User: The target is an antibiotic biosynthesis monooxygenase from Chloroflexota: MSETGQFTVYATFLAQEGKYEQMKALCRESLALTKAAPGVQQALCLEPPKPEKPFVFISIWQAKSDFEAFLKTPAMQEFHGKTAVQKMFDTAMQEATADFYTVMDAWTPTL

The starting nanobody, numbered sequentially along its chain, is: DVQLQASGGGSVQAGGSLRLSCVASQNIENIAFMGWYRQVPGSQRERVALIYFVRTIYAGSVEGRFTISRDNAKNSIYLQMNNLKPEDSAVYYCRALSRGNYWGQGTQVTVSS

Folding the sequences together gives this model.
Amino acid sequence: MSETGQFTVYATFLAQEGKYEQMKALCRESLALTKAAPGVQQALCLEPPKPEKPFVFISIWQAKSDFEAFLKTPAMQEFHGKTAVQKMFDTAMQEATADFYTVMDAWTPTL
Amino acid sequence: DVQLQASGGGSVQAGGSLRLSCVASQNIENIAFMGWYRQVPGSQRERVALIYFVRTIYAGSVEGRFTISRDNAKNSIYLQMNNLKPEDSAVYYCRALSRGNYWGQGTQVTVSS
């Protein structure tokens, strides 16, 4: 559950033409790792409306230190060490950004 | 756009050390991926070291000998190269991946036996 003041990562990833499905698979794998991370409150992997737009990955954390600890885990080291991930960084990405936010306000409807 | 200026190359005998510097034209604190690549004439450019957030990745051929580092206050990344070998001779390029792929002009490293 997201709360006011929580640390948020807003990341974008744009693959080269012809690499869309590879980027989609990597985003899904990254989400699977993220949802198991201590201190994560919510995560979204957003598919772009057009192939030339980036994927968007949003994650909300109890604290910035939880996100930093997640990046240092053996699981994240293994993920980034994969040949497919390294090749994507080397040859197949046009854009990769990360911006950091604080949740200013949040609301979740009840069922 | 990010402009990158690489420097610090030169000639050194095998076993020696060099330190490469790459200065960015803007604040690098939020540039997620920066790194060093090298190229020998007639070959494809290869990754030497990558730094992203708090993690580093090295090519197996340089692990334990090379260290990538980041100084956000100076908008710079560095490559400390120790125990250099003739096979490390190449043009070294720095790279930033953010809203585009940005490359420095390269700096020559020559290691003689």

Reply: All structures and all gains or losses in binding here are computed, and none has been checked by measurement.

User: The first design puts valine in place of Arg55 and proline in place of Thr56, in CDR2. Arg55 lies against target Leu71 and Gln77, while Thr56 has no steady contact. What happens?

Reply: It scores above the start and becomes the reference, the design to build on. Val55 meets target Leu71 and Lys72, and Pro56 stays clear. Valine may suit the leucine's nonpolar surface, or proline may stiffen the loop.

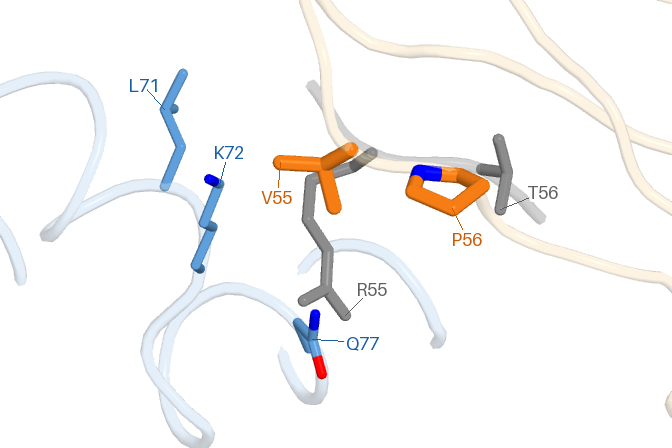
Val55 and Pro56 near target Leu71, Lys72 and Gln77, with old side chains gray, new ones orange and target residues blue. Each close-up shows one of several predicted models, with close polar atoms joined by dashes; only those that persist from model to model count as bonds in the text.

User: What about alanine in place of Ile57 and glycine in place of CDR3's Leu97? Ile57 touches target His80; Leu97 covers target Phe89, Met93, Glu95 and Ala96.

Reply: Predicted affinity falls sharply. The nanobody shifts, bringing Ala57 to target Val85, Gln86 and Phe89 and leaving Gly97 a backbone bond to target Ala98. Removing both hydrophobic side chains probably loosens its seating.

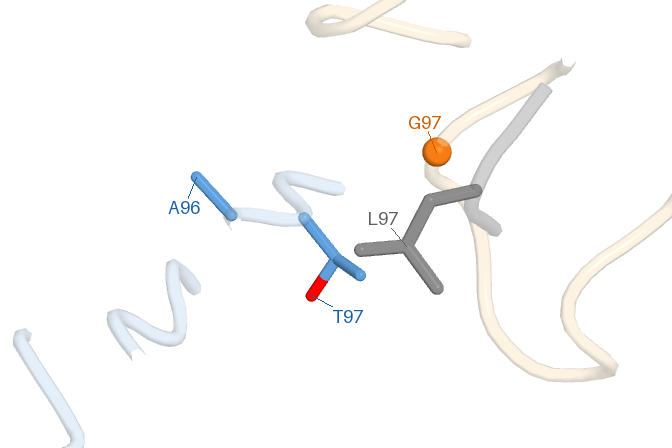
Glycine in place of Leu97, near target Ala96 and Thr97.

User: Next are proline in place of CDR1's Phe33, leucine in place of Phe53 and phenylalanine in place of Leu97. Phe33 and Leu97 share target Phe89; Phe53 contacts target Phe67, Leu71, Ala98 and Phe100.

Reply: This scores far below the reference. In a shifted pose, Pro33 sits by target Ala98 and Phe100, Leu53 slides toward target Lys64 and Glu68, and Phe97 loses target Met93. The reshaped hydrophobic face seems to fit badly.

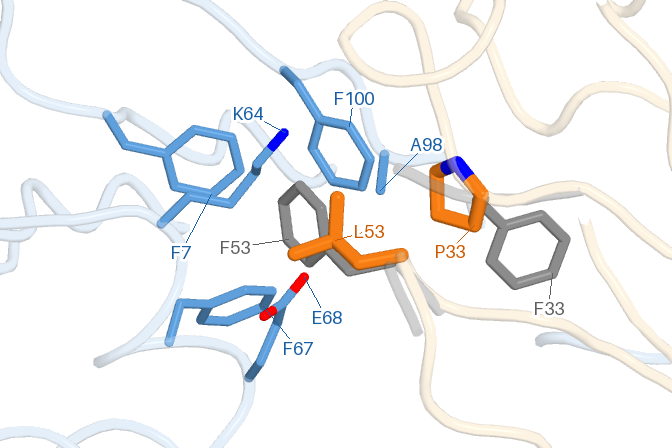
Leu53 and Pro33 among target Phe7, Lys64, Phe67, Glu68, Ala98 and Phe100.

User: And tyrosine in place of Phe33, with methionine in place of Arg95? Both touch target Phe89, the arginine by hydrogen bonding to its backbone.

Reply: It is a poorer predicted binder. Tyr33 gains a hydrogen bond to target His80, but Met95 finds no steady partner, and framework Tyr37 releases target Asp90. The polar losses may outweigh the gain.

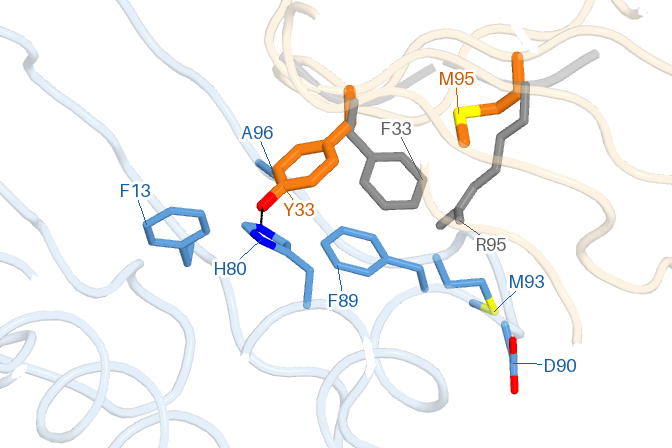
Tyr33 and Met95 near target His80, Phe89, Asp90 and Ala96.

User: Ser98 pairs its backbone with target Ala96. What does histidine in place of Ser98 do?

Reply: It scores about level, and the reference stays. His98 adds contact with target Thr97 and keeps the backbone bond, which needs no particular side chain.

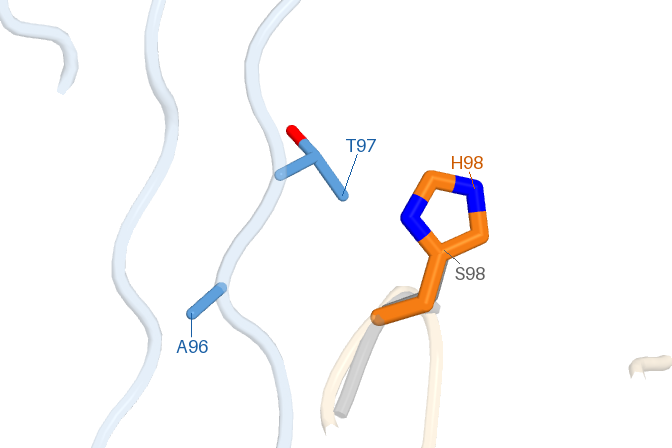
His98 beside target Ala96 and Thr97.

User: How about valine in place of Leu97 and glutamine in place of Arg99? Leu97 spans target Phe89 and Met93, while Arg99 grazes target Gln94, Glu95 and Thr97.

Reply: The pair is expected to reduce affinity greatly. The binder moves, putting Val97 on target Thr97 and Gln99 on target Asp99, and Ser98 loses its backbone pairing. CDR3 apparently slips along the target's strand.

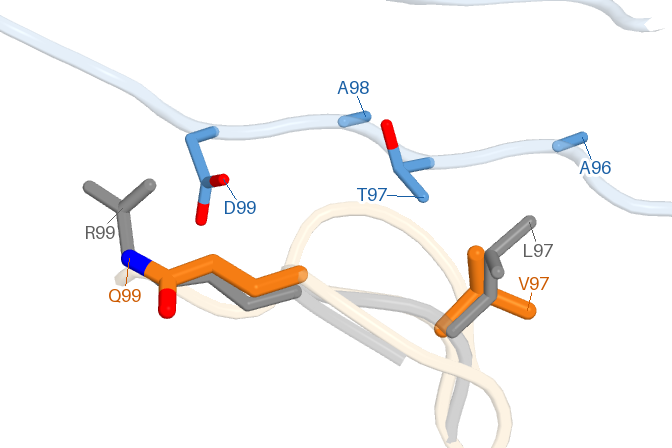
Val97 and Gln99 along target Ala96, Thr97, Ala98 and Asp99.

User: Now take valine in place of Ala32, alanine in place of Tyr52 and histidine in place of Ser98. Ala32 brushes target Ala98, Tyr52 rests on target Leu71 and His80, and Ser98 pairs with target Ala96.

Reply: This better predicted binder becomes the reference. Val32 covers target Ala96, Thr97 and Ala98, binder Asn30 bonds to target Ala98 and Asp99, and Ala52 hardly reaches target His80. His98 changed little alone, so a snugger CDR1 or the removal of tyrosine's bulk is the likelier cause.

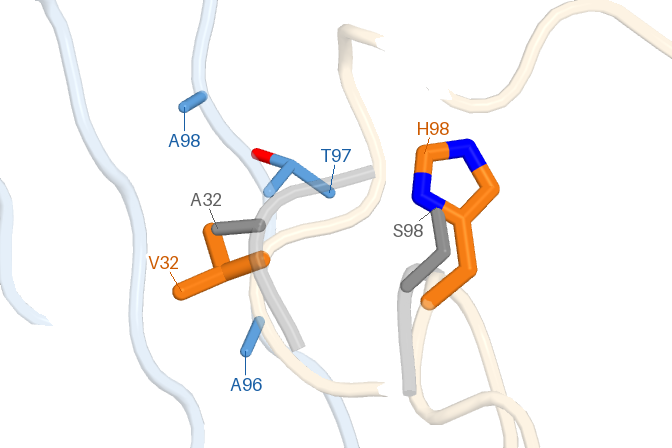
His98 and Val32 beside target Ala96, Thr97 and Ala98.

User: What of valine in place of Phe33 and leucine in place of Val54? Phe33 touches target Phe89, Met93 and Ala96; Val54 touches target Leu71 and Lys72.

Reply: Together they are expected to enhance affinity, and both carry forward. Val33 keeps target Phe89, which binder Ala52 now reaches too, and Leu54 meets target Glu68 and Leu71. Less bulk around the target's phenylalanine may allow a closer approach.

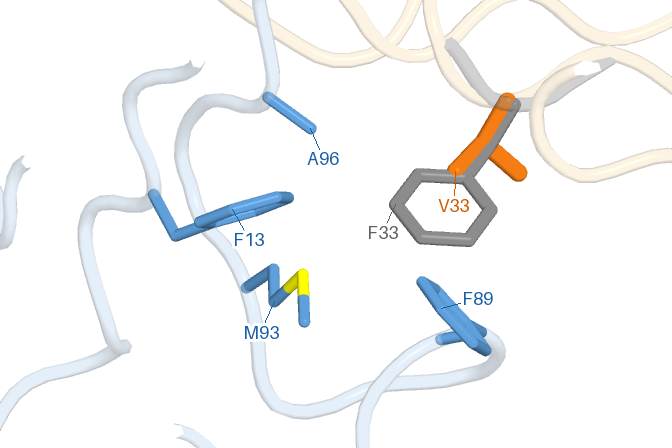
Val33 near target Phe13, Phe89, Met93 and Ala96.

User: Suppose we have isoleucine in place of Leu97 and tyrosine in place of Arg99? Leu97 runs along target Met93 through Ala96, and Arg99 lies on target Glu95 and Thr97.

Reply: That scores below the reference. Ile97 loses target Gln94, as does binder Gly100's backbone, and Tyr99 retains only target Thr97. Altered branching or the missing positive charge could weaken the strand pairing.

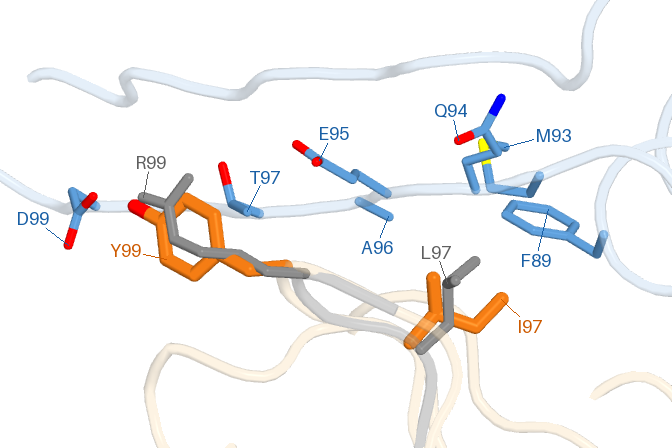
Ile97 and Tyr99 near target Met93, Gln94, Glu95, Ala96 and Thr97.

User: Val55 now touches target Leu71 and His80. Does isoleucine in place of Val55 matter?

Reply: Predicted binding is essentially unchanged, so valine stays. Ile55 also reaches target Met76, but either branched side chain seems sufficient.

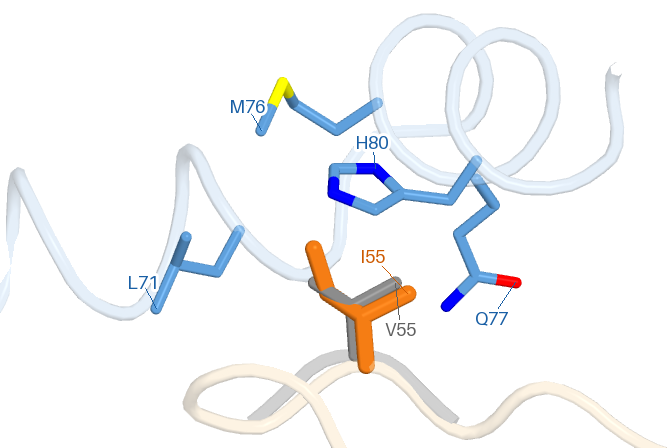
Ile55 among target Leu71, Met76, Gln77 and His80.

User: And asparagine in place of Val32, which covers target Ala96, Thr97 and Ala98?

Reply: This is a far poorer predicted binder. Asn32 only skims target Thr97 and Ala98, and binder Asn30 loses its bonds to the latter. A polar amide probably sits badly on this largely nonpolar patch, unsettling CDR1.

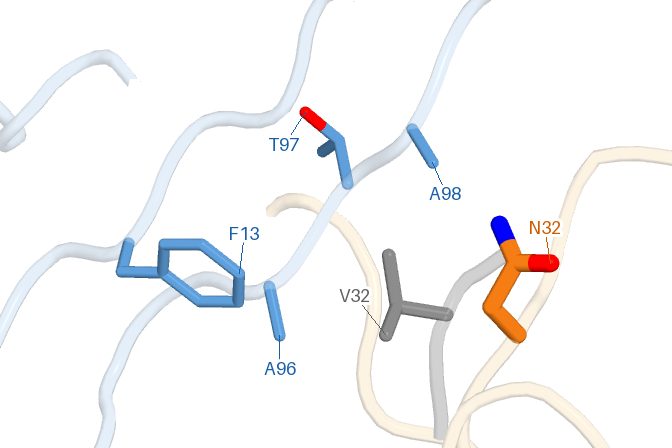
Asn32 near target Phe13, Ala96, Thr97 and Ala98.

User: What about leucine in place of Pro56 and phenylalanine in place of Leu97? Pro56 is in faint contact with target Gln77; Leu97 follows target Met93 through Ala96.

Reply: It scores far lower. The binder cannot be placed reliably, so no contacts explain the drop.

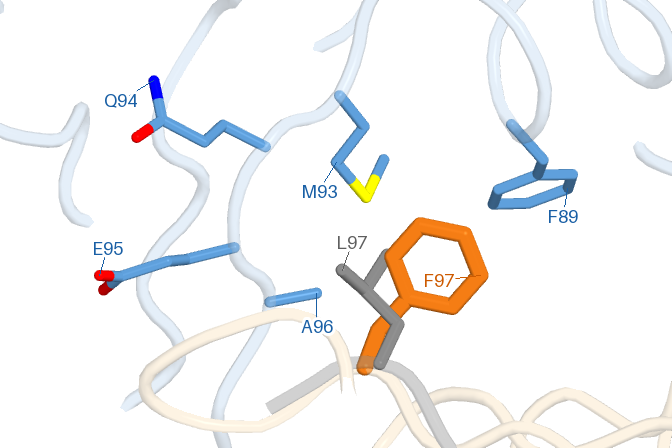
Phenylalanine in place of Leu97, near target Phe89, Met93 and Ala96.

User: Then aspartate in place of Arg99 and asparagine in place of Gly100? Arg99 contacts target Glu95 and Thr97, and Gly100 pairs its backbone with target Gln94.

Reply: A large loss of affinity is expected. Neither new residue holds on to the target. Aspartate may be repelled by target Glu95, and the backbone pairing may need glycine's flexibility.

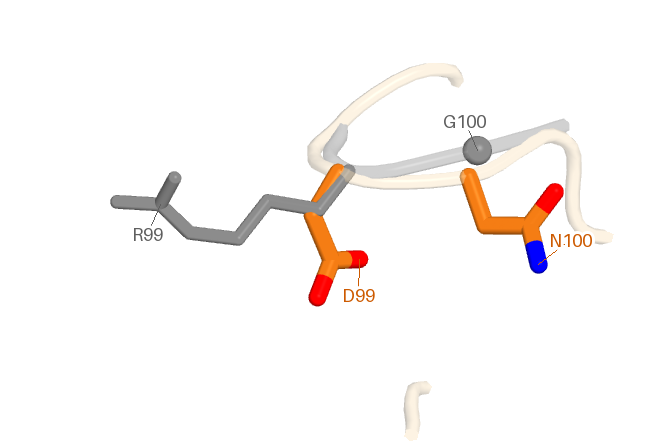
Asp99 and Asn100, with no target residue close enough to draw.

User: How do asparagine in place of Arg95 and valine in place of Leu97 fare? The originals hold target Phe89's backbone and target Met93 through Ala96, respectively.

Reply: They score far below the reference, without a trustworthy pose. That both shorter side chains fail to reach their partners is only a guess.

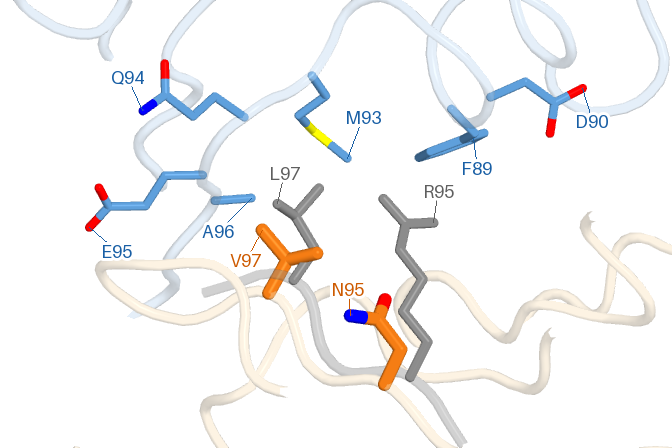
Val97 and Asn95 near target Phe89, Asp90, Met93 and Ala96.

User: Consider glycine in place of CDR2's Leu50 and phenylalanine in place of Leu97. Leu50 leans on target Phe89, and Leu97 on target Met93 through Ala96.

Reply: Predicted binding is much poorer. Gly50 makes no lasting contact, Phe97 keeps only target Met93, and binder Tyr37 and Leu54 lose their partners. A cavity at one site and an oversized ring at the other could both contribute.

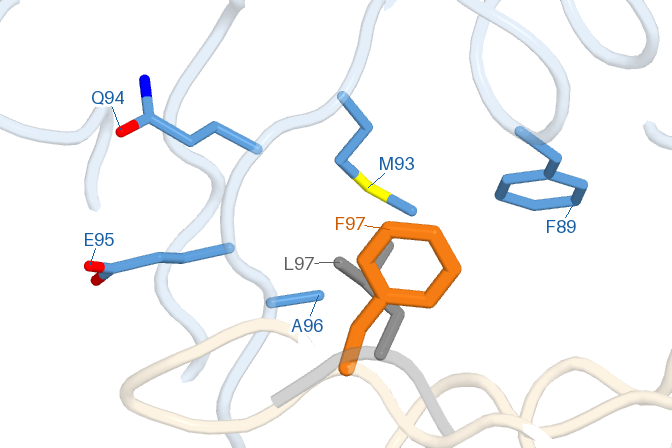
Phe97 near target Phe89, Met93, Gln94, Glu95 and Ala96.

User: What about glycine in place of Val55 and threonine in place of Ile57? Val55 touches target Leu71 and His80; Ile57 touches target His80, Gln86 and Phe89.

Reply: The design scores below the reference. Gly55 makes a backbone bond to target His80 but gives up target Leu71, while Thr57 keeps target His80 and Gln86. Lost hydrophobic packing may be the cost.

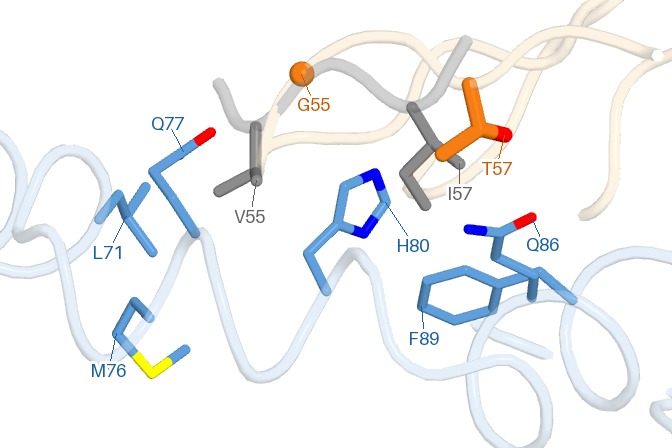
Thr57 and Gly55 near target Leu71, His80, Gln86 and Phe89.

User: And threonine in place of Ile57 alone, at that same site by target His80, Gln86 and Phe89?

Reply: This is expected to enhance affinity and becomes the reference, which points to glycine as the previous design's problem. Thr57 keeps target His80 and Gln86, polar neighbors that plausibly suit it. Binder Leu50 and Arg95 gain contact with target Asp90.

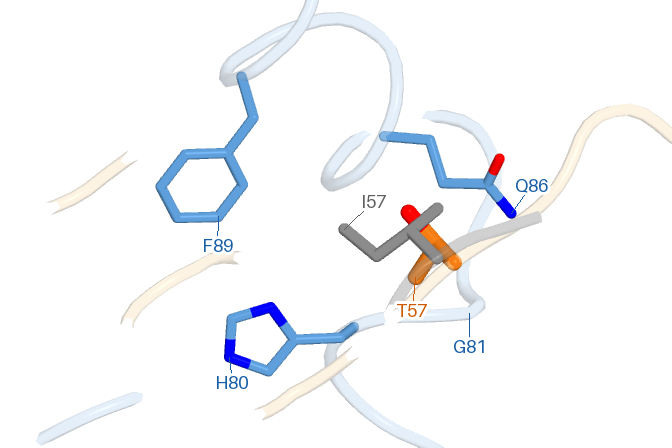
Thr57 beside target His80, Gly81, Gln86 and Phe89.

User: Next come glutamate in place of Leu97 and arginine in place of His98. Leu97 lines target Met93 through Ala96, while His98 pairs with target Ala96 and touches target Thr97.

Reply: It is a much poorer predicted binder. Glu97 and Arg98 form salt bridges with target Lys87 and Asp99, respectively, but in a displaced pose that costs binder Asn30 its hydrogen bonds. Glu97 also sits near target Glu95, which probably repels it.

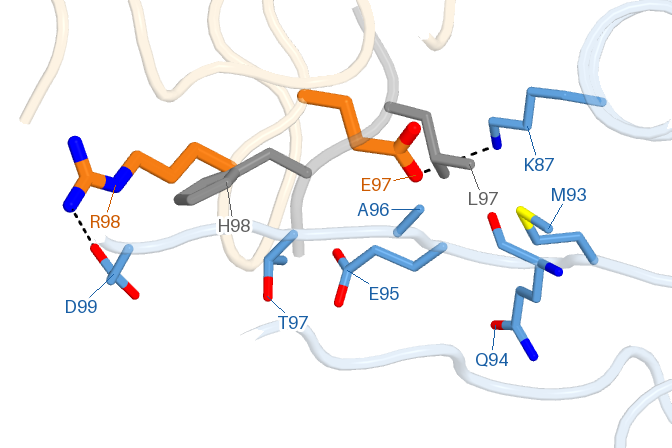
Glu97 and Arg98 near target Lys87, Glu95, Ala96 and Asp99.

User: What about tryptophan in place of Phe53 and valine in place of Leu54? Phe53 nestles among target Val9, Phe67, Leu71, Ala98 and Phe100; Leu54 touches target Glu68 and Leu71.

Reply: The score hardly moves, and the reference stands. Trp53 adds target Ala11, while Val54 loses target Glu68. The pocket seems to accept a larger ring, though opposing effects could be cancelling.

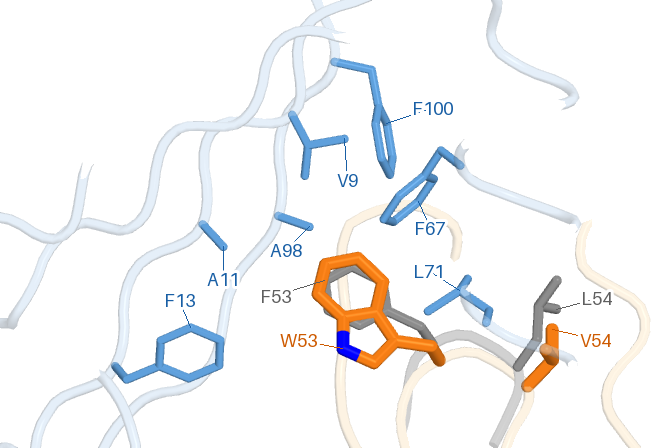
Trp53 and Val54 near target Val9, Ala11, Phe67, Leu71 and Phe100.

User: Which design is best overall?

Reply: The reference carrying Val32, Val33, Ala52, Leu54, Val55, Pro56, Thr57 and His98 scores far above the start, with a confidently predicted interface. Its sequence is: DVQLQASGGGSVQAGGSLRLSCVASQNIENIVVMGWYRQVPGSQRERVALIAFLVPTYAGSVEGRFTISRDNAKNSIYLQMNNLKPEDSAVYYCRALHRGNYWGQGTQVTVSS

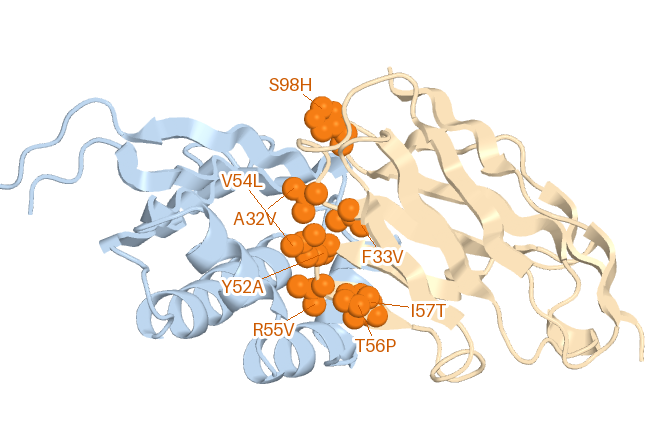
The final complex, with the target pale blue, the binder pale orange and side chains differing from the start as orange spheres.

User: So what does this target want from a binder?

Reply: The predictions favor backbone pairing along the target's strand from Gln94 to Ala98, supplied by binder Asn30, His98 and Gly100, with hydrophobic Val32 and Leu97 packed alongside. They also favor an aromatic at binder position 53, in the pocket by target Phe67 and Phe100, and a branched nonpolar residue at 55 against target Leu71.

Around target Phe89, the favored binder combination is compact Val33 and Ala52 with Leu50. Polar contacts complete the site: binder Thr57 meets target His80 and Gln86, and binder Tyr37, Arg47 and Arg95 hold target Asp90.

Avoid asparagine at binder position 32, glycine at 55 and, probably, acidic residues near target Glu95. Every design replacing binder Leu97, Arg95 or Arg99 scores lower, though always alongside other substitutions, so the predictions favor keeping them.